# Reshaping a minibinder against a Cytophagales thioredoxin domain-containing protein

Target sequence: MKKILFVLALLIGSFATQAQNFKTIKLADLEKIMEPKDDKIYVVNFWATWCRPCIKELPYFERLQKKYADKNVKVILLAVEDAEQKVKIFIKKKKIQSQVYLLTGAKVDKWVPKVDKDWDGAIPVTLFIDGKTKKREFHMGDLTEADLNKKVESIVKQTK

Starting binder, 84 residues: FREYRERLREQEERYGPLFREFIEKRVKNLSEEDKEELYLLMLDVAIYLEEFTDEELEELARSKFKDYMTEEQIEEFLEFIKEQ

Modelled complex:
């Protein structure tokens, strides 16, 4: 048996069966995302399907993920609504490729302050986490595509 | 989540009386509490009228209305709101 070829075949088979970029998460999982153990740069966008300015900026994040796919940058689209079905429909409709999480089972007064003490829960917001330096930056409100790209480019240059 | 309430209010201004009439005339044997709950679900679904295809709206409506309406009544409702 060719041990190296056998391992590669199994990994290829696993990738072929992945169909969904959606996962339901709990507060503990959000805390892990915010305190990464690796050196990746995380761009966490908090959104909902009913939020007009959130929807407007989603393509900016999709293009960002594609632009920085091999630059150790991870975009996470974190849905903050109680309707898993709406989020799943929206992912299919918009052909979202970035990782989507749905935060469930946590009350607003428990998780919102853990993201940022000054945040009142209004969306969109974007959390930038540099896994190497452990620095965080929290942006309230929508972003232009230019400002989003400028922020990430700055973090990527500093981390390298 | 103030913006979500504003989205519902927009739908209520457009569809509120029409949805209440639909429930009273087409959806029998609901308590007043269930009628009000169904009304709010109809407003929620209406948020997505311009965003979702007919198939996507049907999928959402079946999930939201299954405890209040038959599949035939759900189809009648979706045809009704499309004509508005």
């Amino acid at each position: 048996m060719k041990k190296i070829l056998f391992v590669l075949a199994l990994l290829i088979g696993s990738f072929a069966t992945q169909a969904q970029n959606f996962k339901t998460i709990k507060l503990a999982d959000l805390e892990k995302i915010m305190e990464p153990k690796d050196d990746k740069i995380y761009v966490v966008n908090f959104w909902a399907t009913w939020c007009r300015p959130c929807i407007k900026e989603l393509p900016y994040f999709e293009r960002l993920q594609k632009k920085y796919a091999d630059k150790n940058v991870k975009v996470i689209l974190l849905a903050v609504e109680d309707a898993e079905q709406k989020v799943k429909i929206f992912i299919k409709k918009k052909k979202i490729q970035s990782q989507v999480y749905l935060l469930t089972g946590a009350k607003v007064d428990k998780w919102v302050p853990k993201v940022d003490k000054d945040w009142d829960g209004a969306i969109p917001v974007t959390l930038f986490i540099d896994g190497k330096t452990k620095k965080r930056e929290f942006h309230m409100g929508d972003l232009t595509e230019a400002d989003l790209n400028k922020k990430v480019e700055s973090i990527v240059k500093q981390t390298k | 989540f103030r913006e979500y309430r504003e989205r519902l209010r927009e739908q209520e201004e457009r569809y509120g009386p029409l949805f209440r009439e639909f429930i009273e005339k087409r959806v029998k044997n609901l308590s007043e509490e269930d009628k009000e709950e169904l009304y709010l679900l109809m407003l929620d679904v209406a948020i997505y009228l311009e965003e979702f295809t007919d198939e996507e709206l049907e999928e959402l409506a079946r999930s939201k209305f299954k405890d209040y309406m038959t599949e035939e009544q759900i189809e009648e409702f979706l045809e009704f709101i499309k004509e508005q």

The site on this thioredoxin domain-containing protein has two parts. Binder helix 1 meets the target's W50, C51 and R52, while helices 2 and 3 and their connecting loop face a target helix bearing Q85, K86, I89 and K93.

All structures here, and all verdicts on binding, come from computation rather than experiment. Each variant makes swaps in the binder and is compared with the reference, the best design so far.

## E3I + R7E

Binder E3 touches target C51 and hydrogen-bonds to the R52 backbone. Binder R7 bonds to the target's W50 backbone but lies against the like-charged R52. What do isoleucine and glutamate do here?

Result: Predicted binding is weaker, with no reliable pose. Lost backbone hydrogen bonds may outweigh any relief from charge repulsion.

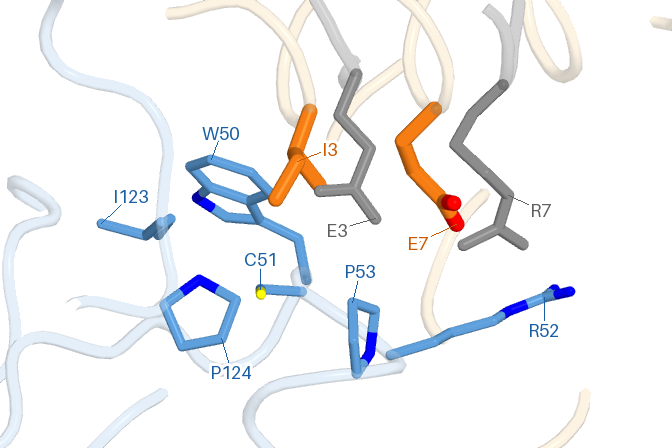
E3I + R7E near target W50, C51 and R52, with old side chains gray, new ones orange and target residues blue. Only one of the repeated predictions is pictured each time, with dashes for its possible hydrogen bonds; the text counts only contacts that most of the models share.

## Y4F + E56I

Binder Y4 rests on target W50, and binder E56 lies along target I89 and K93, forming a salt bridge with the lysine. How do less polar replacements fare?

Result: A large predicted loss, and the binder's placement is uncertain. Removing either the hydroxyl or the salt bridge could be responsible.

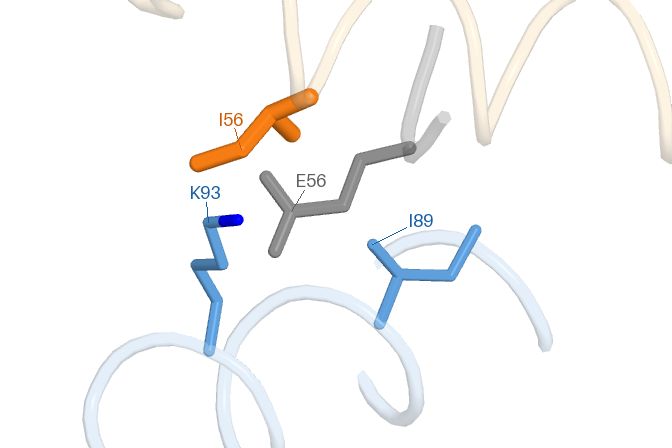
E56I beside target I89 and K93.

## E10Q + F52L

Binder E10 pairs with target R52, while binder F52 covers target I89 and K93. What follows from a neutral amide and a smaller hydrophobe?

Result: The modelled interface deteriorates sharply, leaving no dependable pose. Glutamine cannot form the salt bridge, and leucine may cover too little surface.

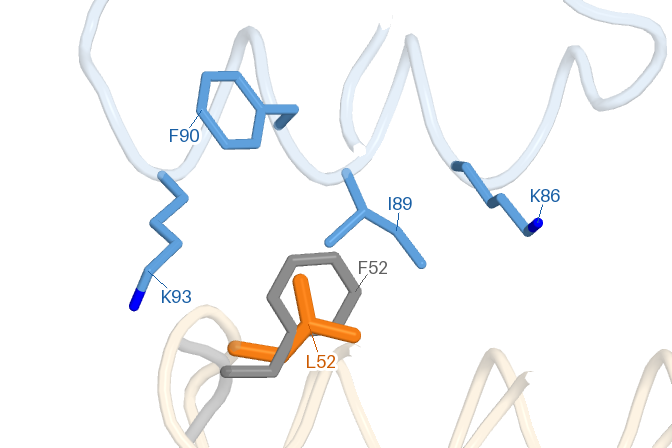
F52L overlaid on the reference pose, near target I89, F90 and K93.

## F52N + S63D

Binder F52 sits against target I89 and K93, and binder S63 grazes target Q85. What if they become asparagine and aspartate?

Result: Predicted binding is much weaker, and no trustworthy arrangement emerges. Small, polar asparagine probably suits this greasy patch poorly, though S63D may contribute.

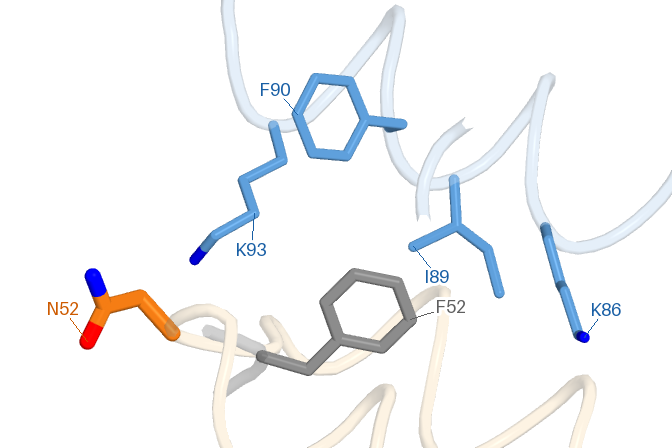
F52N superimposed on the reference pose, with target I89, F90 and K93.

## Y48R + E51N

Binder Y48 hydrogen-bonds to target T49 and touches K86. Binder E51 makes a backbone hydrogen bond with target K93 and a salt bridge with K94. How do arginine and asparagine compare?

Result: The pair is predicted to be very damaging, with the docking left unresolved. Trading a ring for a positive charge near target K86 is a plausible cause.

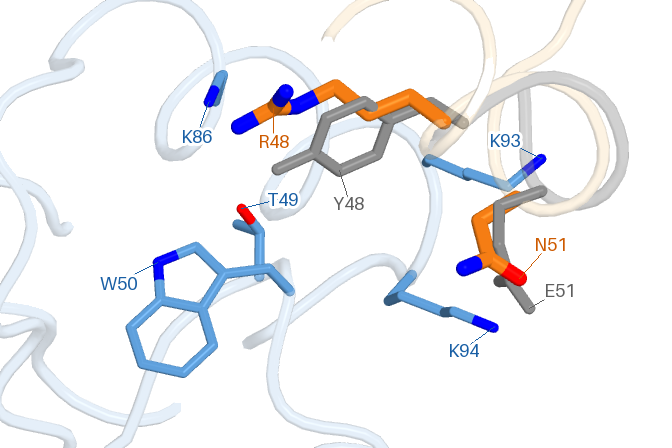
Y48R + E51N placed on the reference pose, near target T49, K86, K93 and K94.

## E51W + S63T

Binder E51 engages target K93 and K94, whereas binder S63 only brushes target Q85. What does extra bulk do?

Result: The swaps are predicted to be tolerated, with little change, and the reference stays. Binder W51 keeps the backbone bond and reaches target I55 and F90, perhaps offsetting the lost salt bridge. Binder T63 remains marginal.

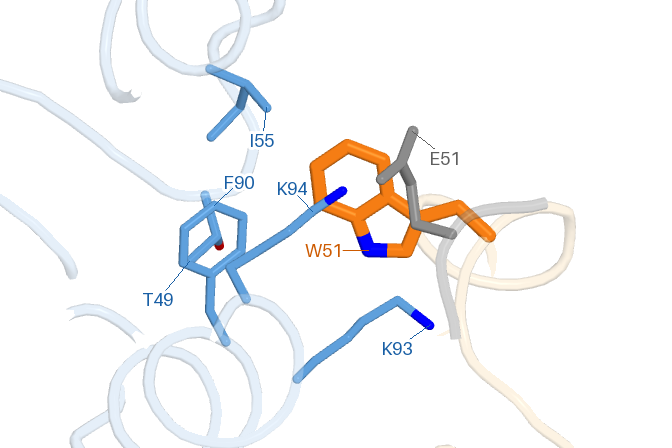
E51W among target I55, F90, K93 and K94.

## T53E + E56Y

Binder T53 skims target K93, the salt-bridge partner of binder E56. What happens when the acid moves to position 53 and tyrosine takes its place?

Result: A predicted loss, without a credible pose. An acid in the loop apparently fails to compensate for the changes.

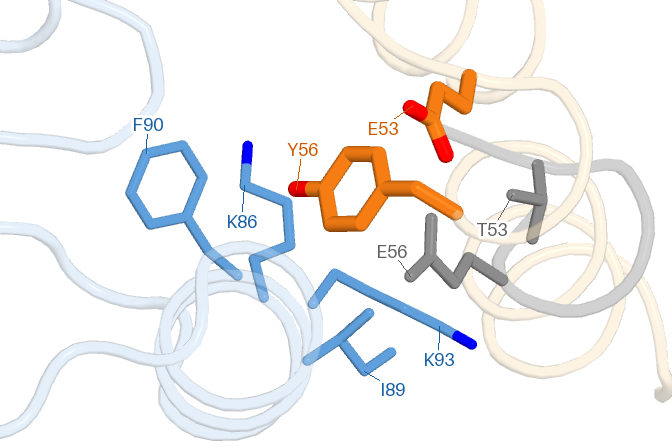
T53E + E56Y near target I89, F90 and K93.

## F1M + E3Q

Binder F1 contacts target W50, V80 and G121, and binder E3 reaches toward target C51 and R52. What do methionine and glutamine bring?

Result: A large predicted gain makes this the new reference. Binder M1 retains only the W50 contact, while Q3 settles against target W50, A122 and I123 and hydrogen-bonds to the I123 backbone. Unlike glutamate, its amide can donate a hydrogen bond, which may explain the new fit, although neither swap is tested alone.

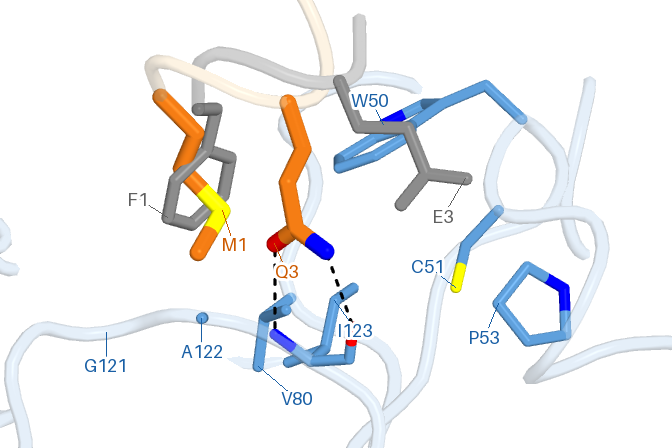
F1M + E3Q with target W50, G121, A122 and I123.

## Q3E + Y4H

Binder Q3 bonds to the target's I123 backbone, and binder Y4 leans on target W50. How do glutamate and histidine perform?

Result: Predicted binding is far weaker. Binder H4 still touches W50, but E3 turns back toward target C51 and R52. Losing the I123 bond is a likely reason.

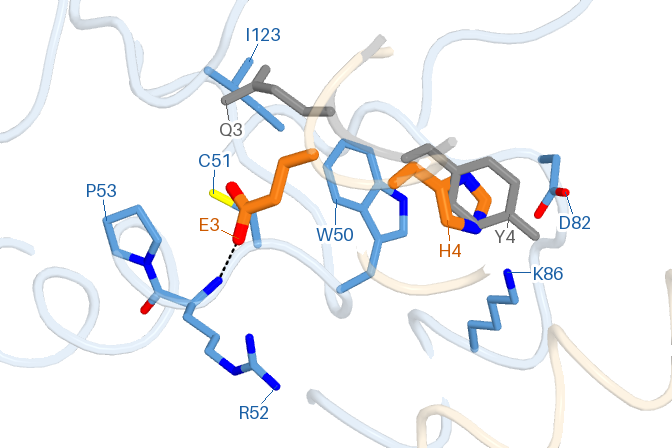
Q3E + Y4H near target W50, C51, R52 and I123.

## Y4E + E56Q

Binder Y4 contacts target W50, and binder E56 pairs with target K93. What if the first gains a charge and the second loses one?

Result: The modelled interface deteriorates badly, and the pose is doubtful. Both the ring against W50 and the charge facing K93 are gone, and either could matter.

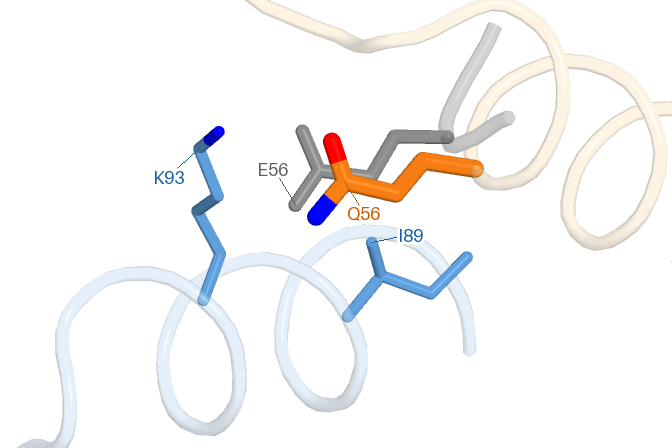
E56Q next to target I89 and K93.

## K25R + K64L

Binder K25 has no lasting target contact, and binder K64 lightly touches target A83 and K86. What is the effect of arginine and leucine?

Result: The pair is predicted to be advantageous and joins the reference. Binder R25 stays off the interface and L64 just grazes A83, but binder L60 now meets target I89. Removing a positive charge near target K86 may help, though direct contacts explain little.

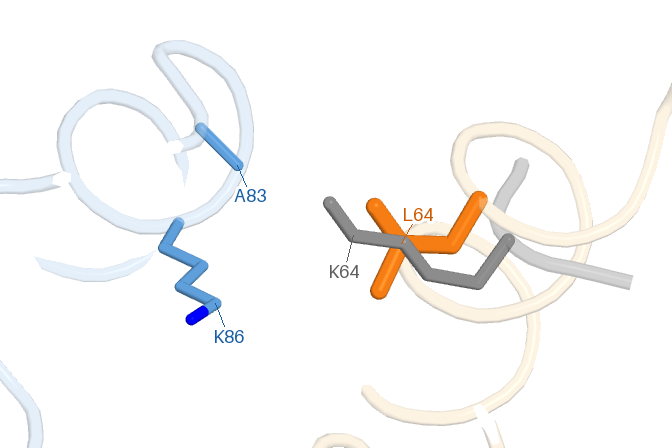
K64L beside target A83 and K86.

## M1W + L60F

Binder M1 now touches target W50 and I123, and binder L60 touches target I89. How do aromatic replacements fare?

Result: A large predicted loss. Binder W1 reaches target W50, V80, V108 and W111, and F60 adds target K86. However, the salt bridge from binder E56 to target K93 disappears, as does the hydrogen bond from binder E59 to target Q85. The added bulk may shift the binder away from these partners.

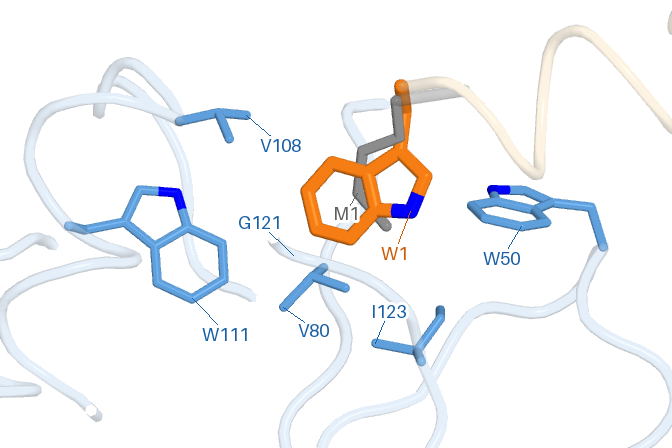
M1W among target W50, V80, V108 and W111.

## F52W + L60K

Binder F52 lies against target I89, F90 and K93, with binder L60 also on I89. What do tryptophan and lysine change?

Result: Predicted binding is much weaker, with no convincing placement. Tryptophan may be too large, or lysine may be unwelcome on a nonpolar patch flanked by target lysines.

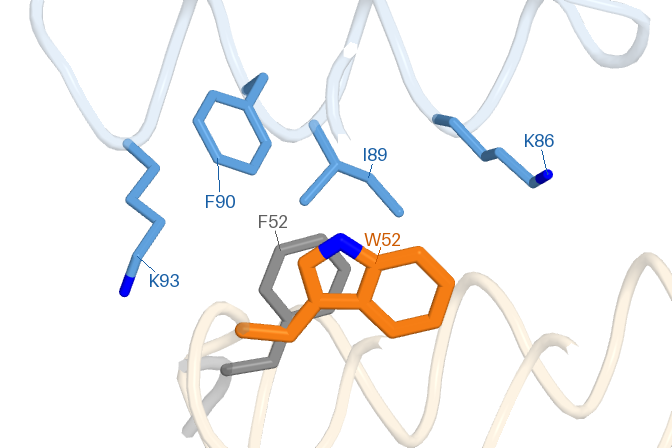
F52W laid over the reference pose, with target I89, F90 and K93.

## Y4H + F52Y

Binder Y4 sits on target W50, and binder F52 on target I89, F90 and K93. What comes of changing both rings?

Result: The modelled interface improves, and both swaps carry forward. Binder H4 keeps W50, and Y52 keeps I89 and K93. Tyrosine preserves the ring that leucine and asparagine lack, without tryptophan's bulk, but the contacts do not explain the gain. Histidine's presence here suggests that Q3E drove the loss in Q3E + Y4H.

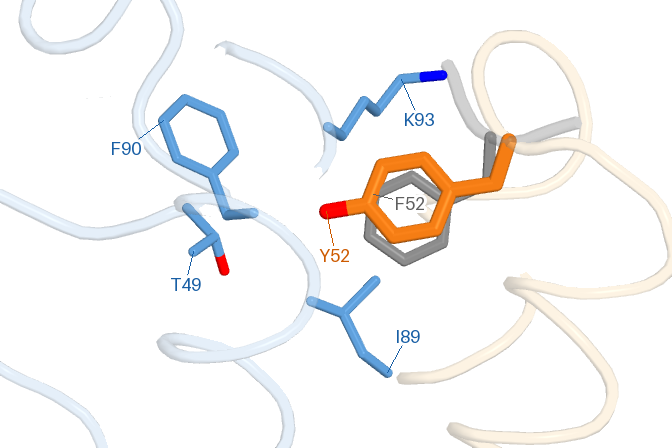
F52Y near target I89, F90 and K93.

## M1I + E56D

Binder M1 has no persistent contact in this reference, while binder E56 still lies along target I89 and pairs with K93. How do isoleucine and a shorter acid do?

Result: The swaps are predicted to be highly damaging. Binder I1 also makes no stable contact, and D56 scarcely reaches I89 or K93. Charge alone seems insufficient without glutamate's length.

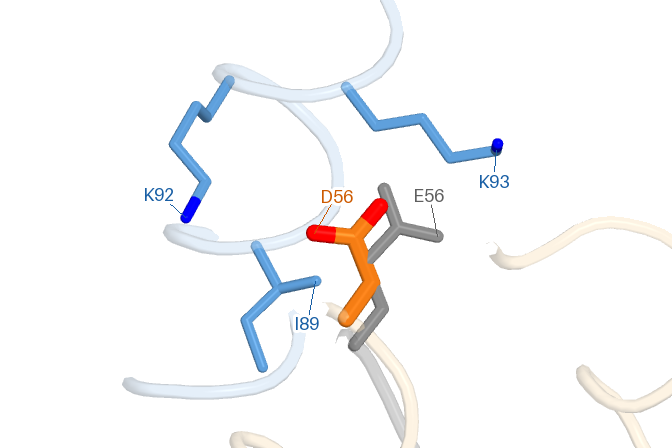
E56D beside target I89, K92 and K93.

## Q3E + H4Y

Binder Q3 contacts target W50, A122 and I123, and binder H4 contacts W50. What happens when both revert to their starting residues?

Result: Predicted binding is weaker. Both still touch W50, but binder E3 loses A122 and I123, including the backbone bond. This again points toward glutamine, though H4Y may share the cost.

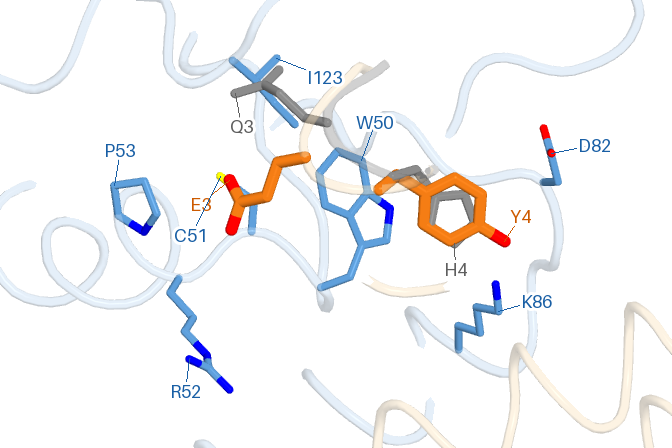
Q3E + H4Y with target W50, R52 and I123.

## H4L + E56K

Binder H4 rests against target W50, and binder E56 bridges to target K93. What do leucine and a reversed charge do?

Result: A large predicted loss, with no well-defined pose. Lysine would likely repel K93, and leucine offers W50 no ring.

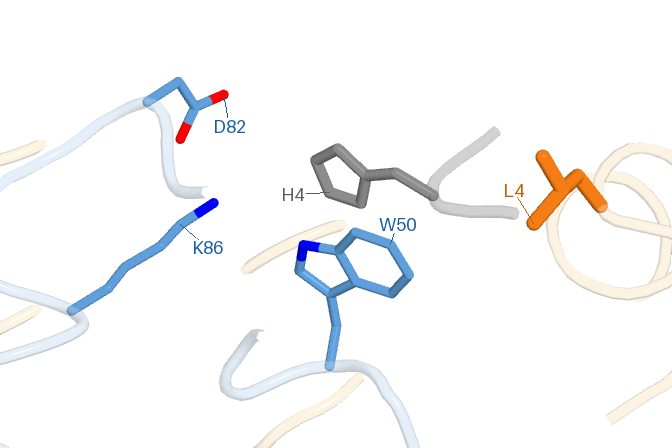
H4L overlaid on the reference pose, near target W50, D82 and K86.

## What this target wants

The best design carries F1M + E3Q + Y4H + K25R + F52Y + K64L. Its modelled interface is confident, and its predicted binding is far stronger than at the start.

Final sequence: MRQHRERLREQEERYGPLFREFIERRVKNLSEEDKEELYLLMLDVAIYLEEYTDEELEELARSLFKDYMTEEQIEEFLEFIKEQ

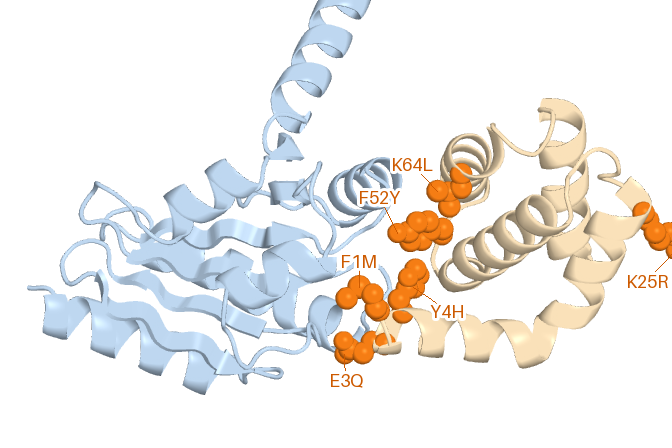
The final complex, with the target pale blue, the binder pale orange and side chains that differ from the start as orange spheres.

Because the swaps come in pairs, single-position preferences are inferences. Around target W50, the predictions favor binder Q3, whose amide reaches the I123 backbone, and a polar ring at position 4, histidine in the best design. Binder R7 and Y48 keep their hydrogen bonds to target W50 and T49, and I47 adds nonpolar contact with W50. Binder R2, E10 and D44 form salt bridges with target D120, R52 and K86, respectively.

Along the target helix, the predictions favor tyrosine or phenylalanine at binder position 52 and leucine at 60 to cover I89. They also favor glutamate at 56, with both the reach and the charge for target K93, while binder E59 hydrogen-bonds to target Q85. Binder position 51 appears more flexible, accepting tryptophan.

The predictions argue against an acid at binder position 3, any tested replacement of E56, and added positive charge near the target's lysines. They also discourage extra bulk at binder positions 1, 52 and 60, where a larger contact surface need not mean stronger predicted binding.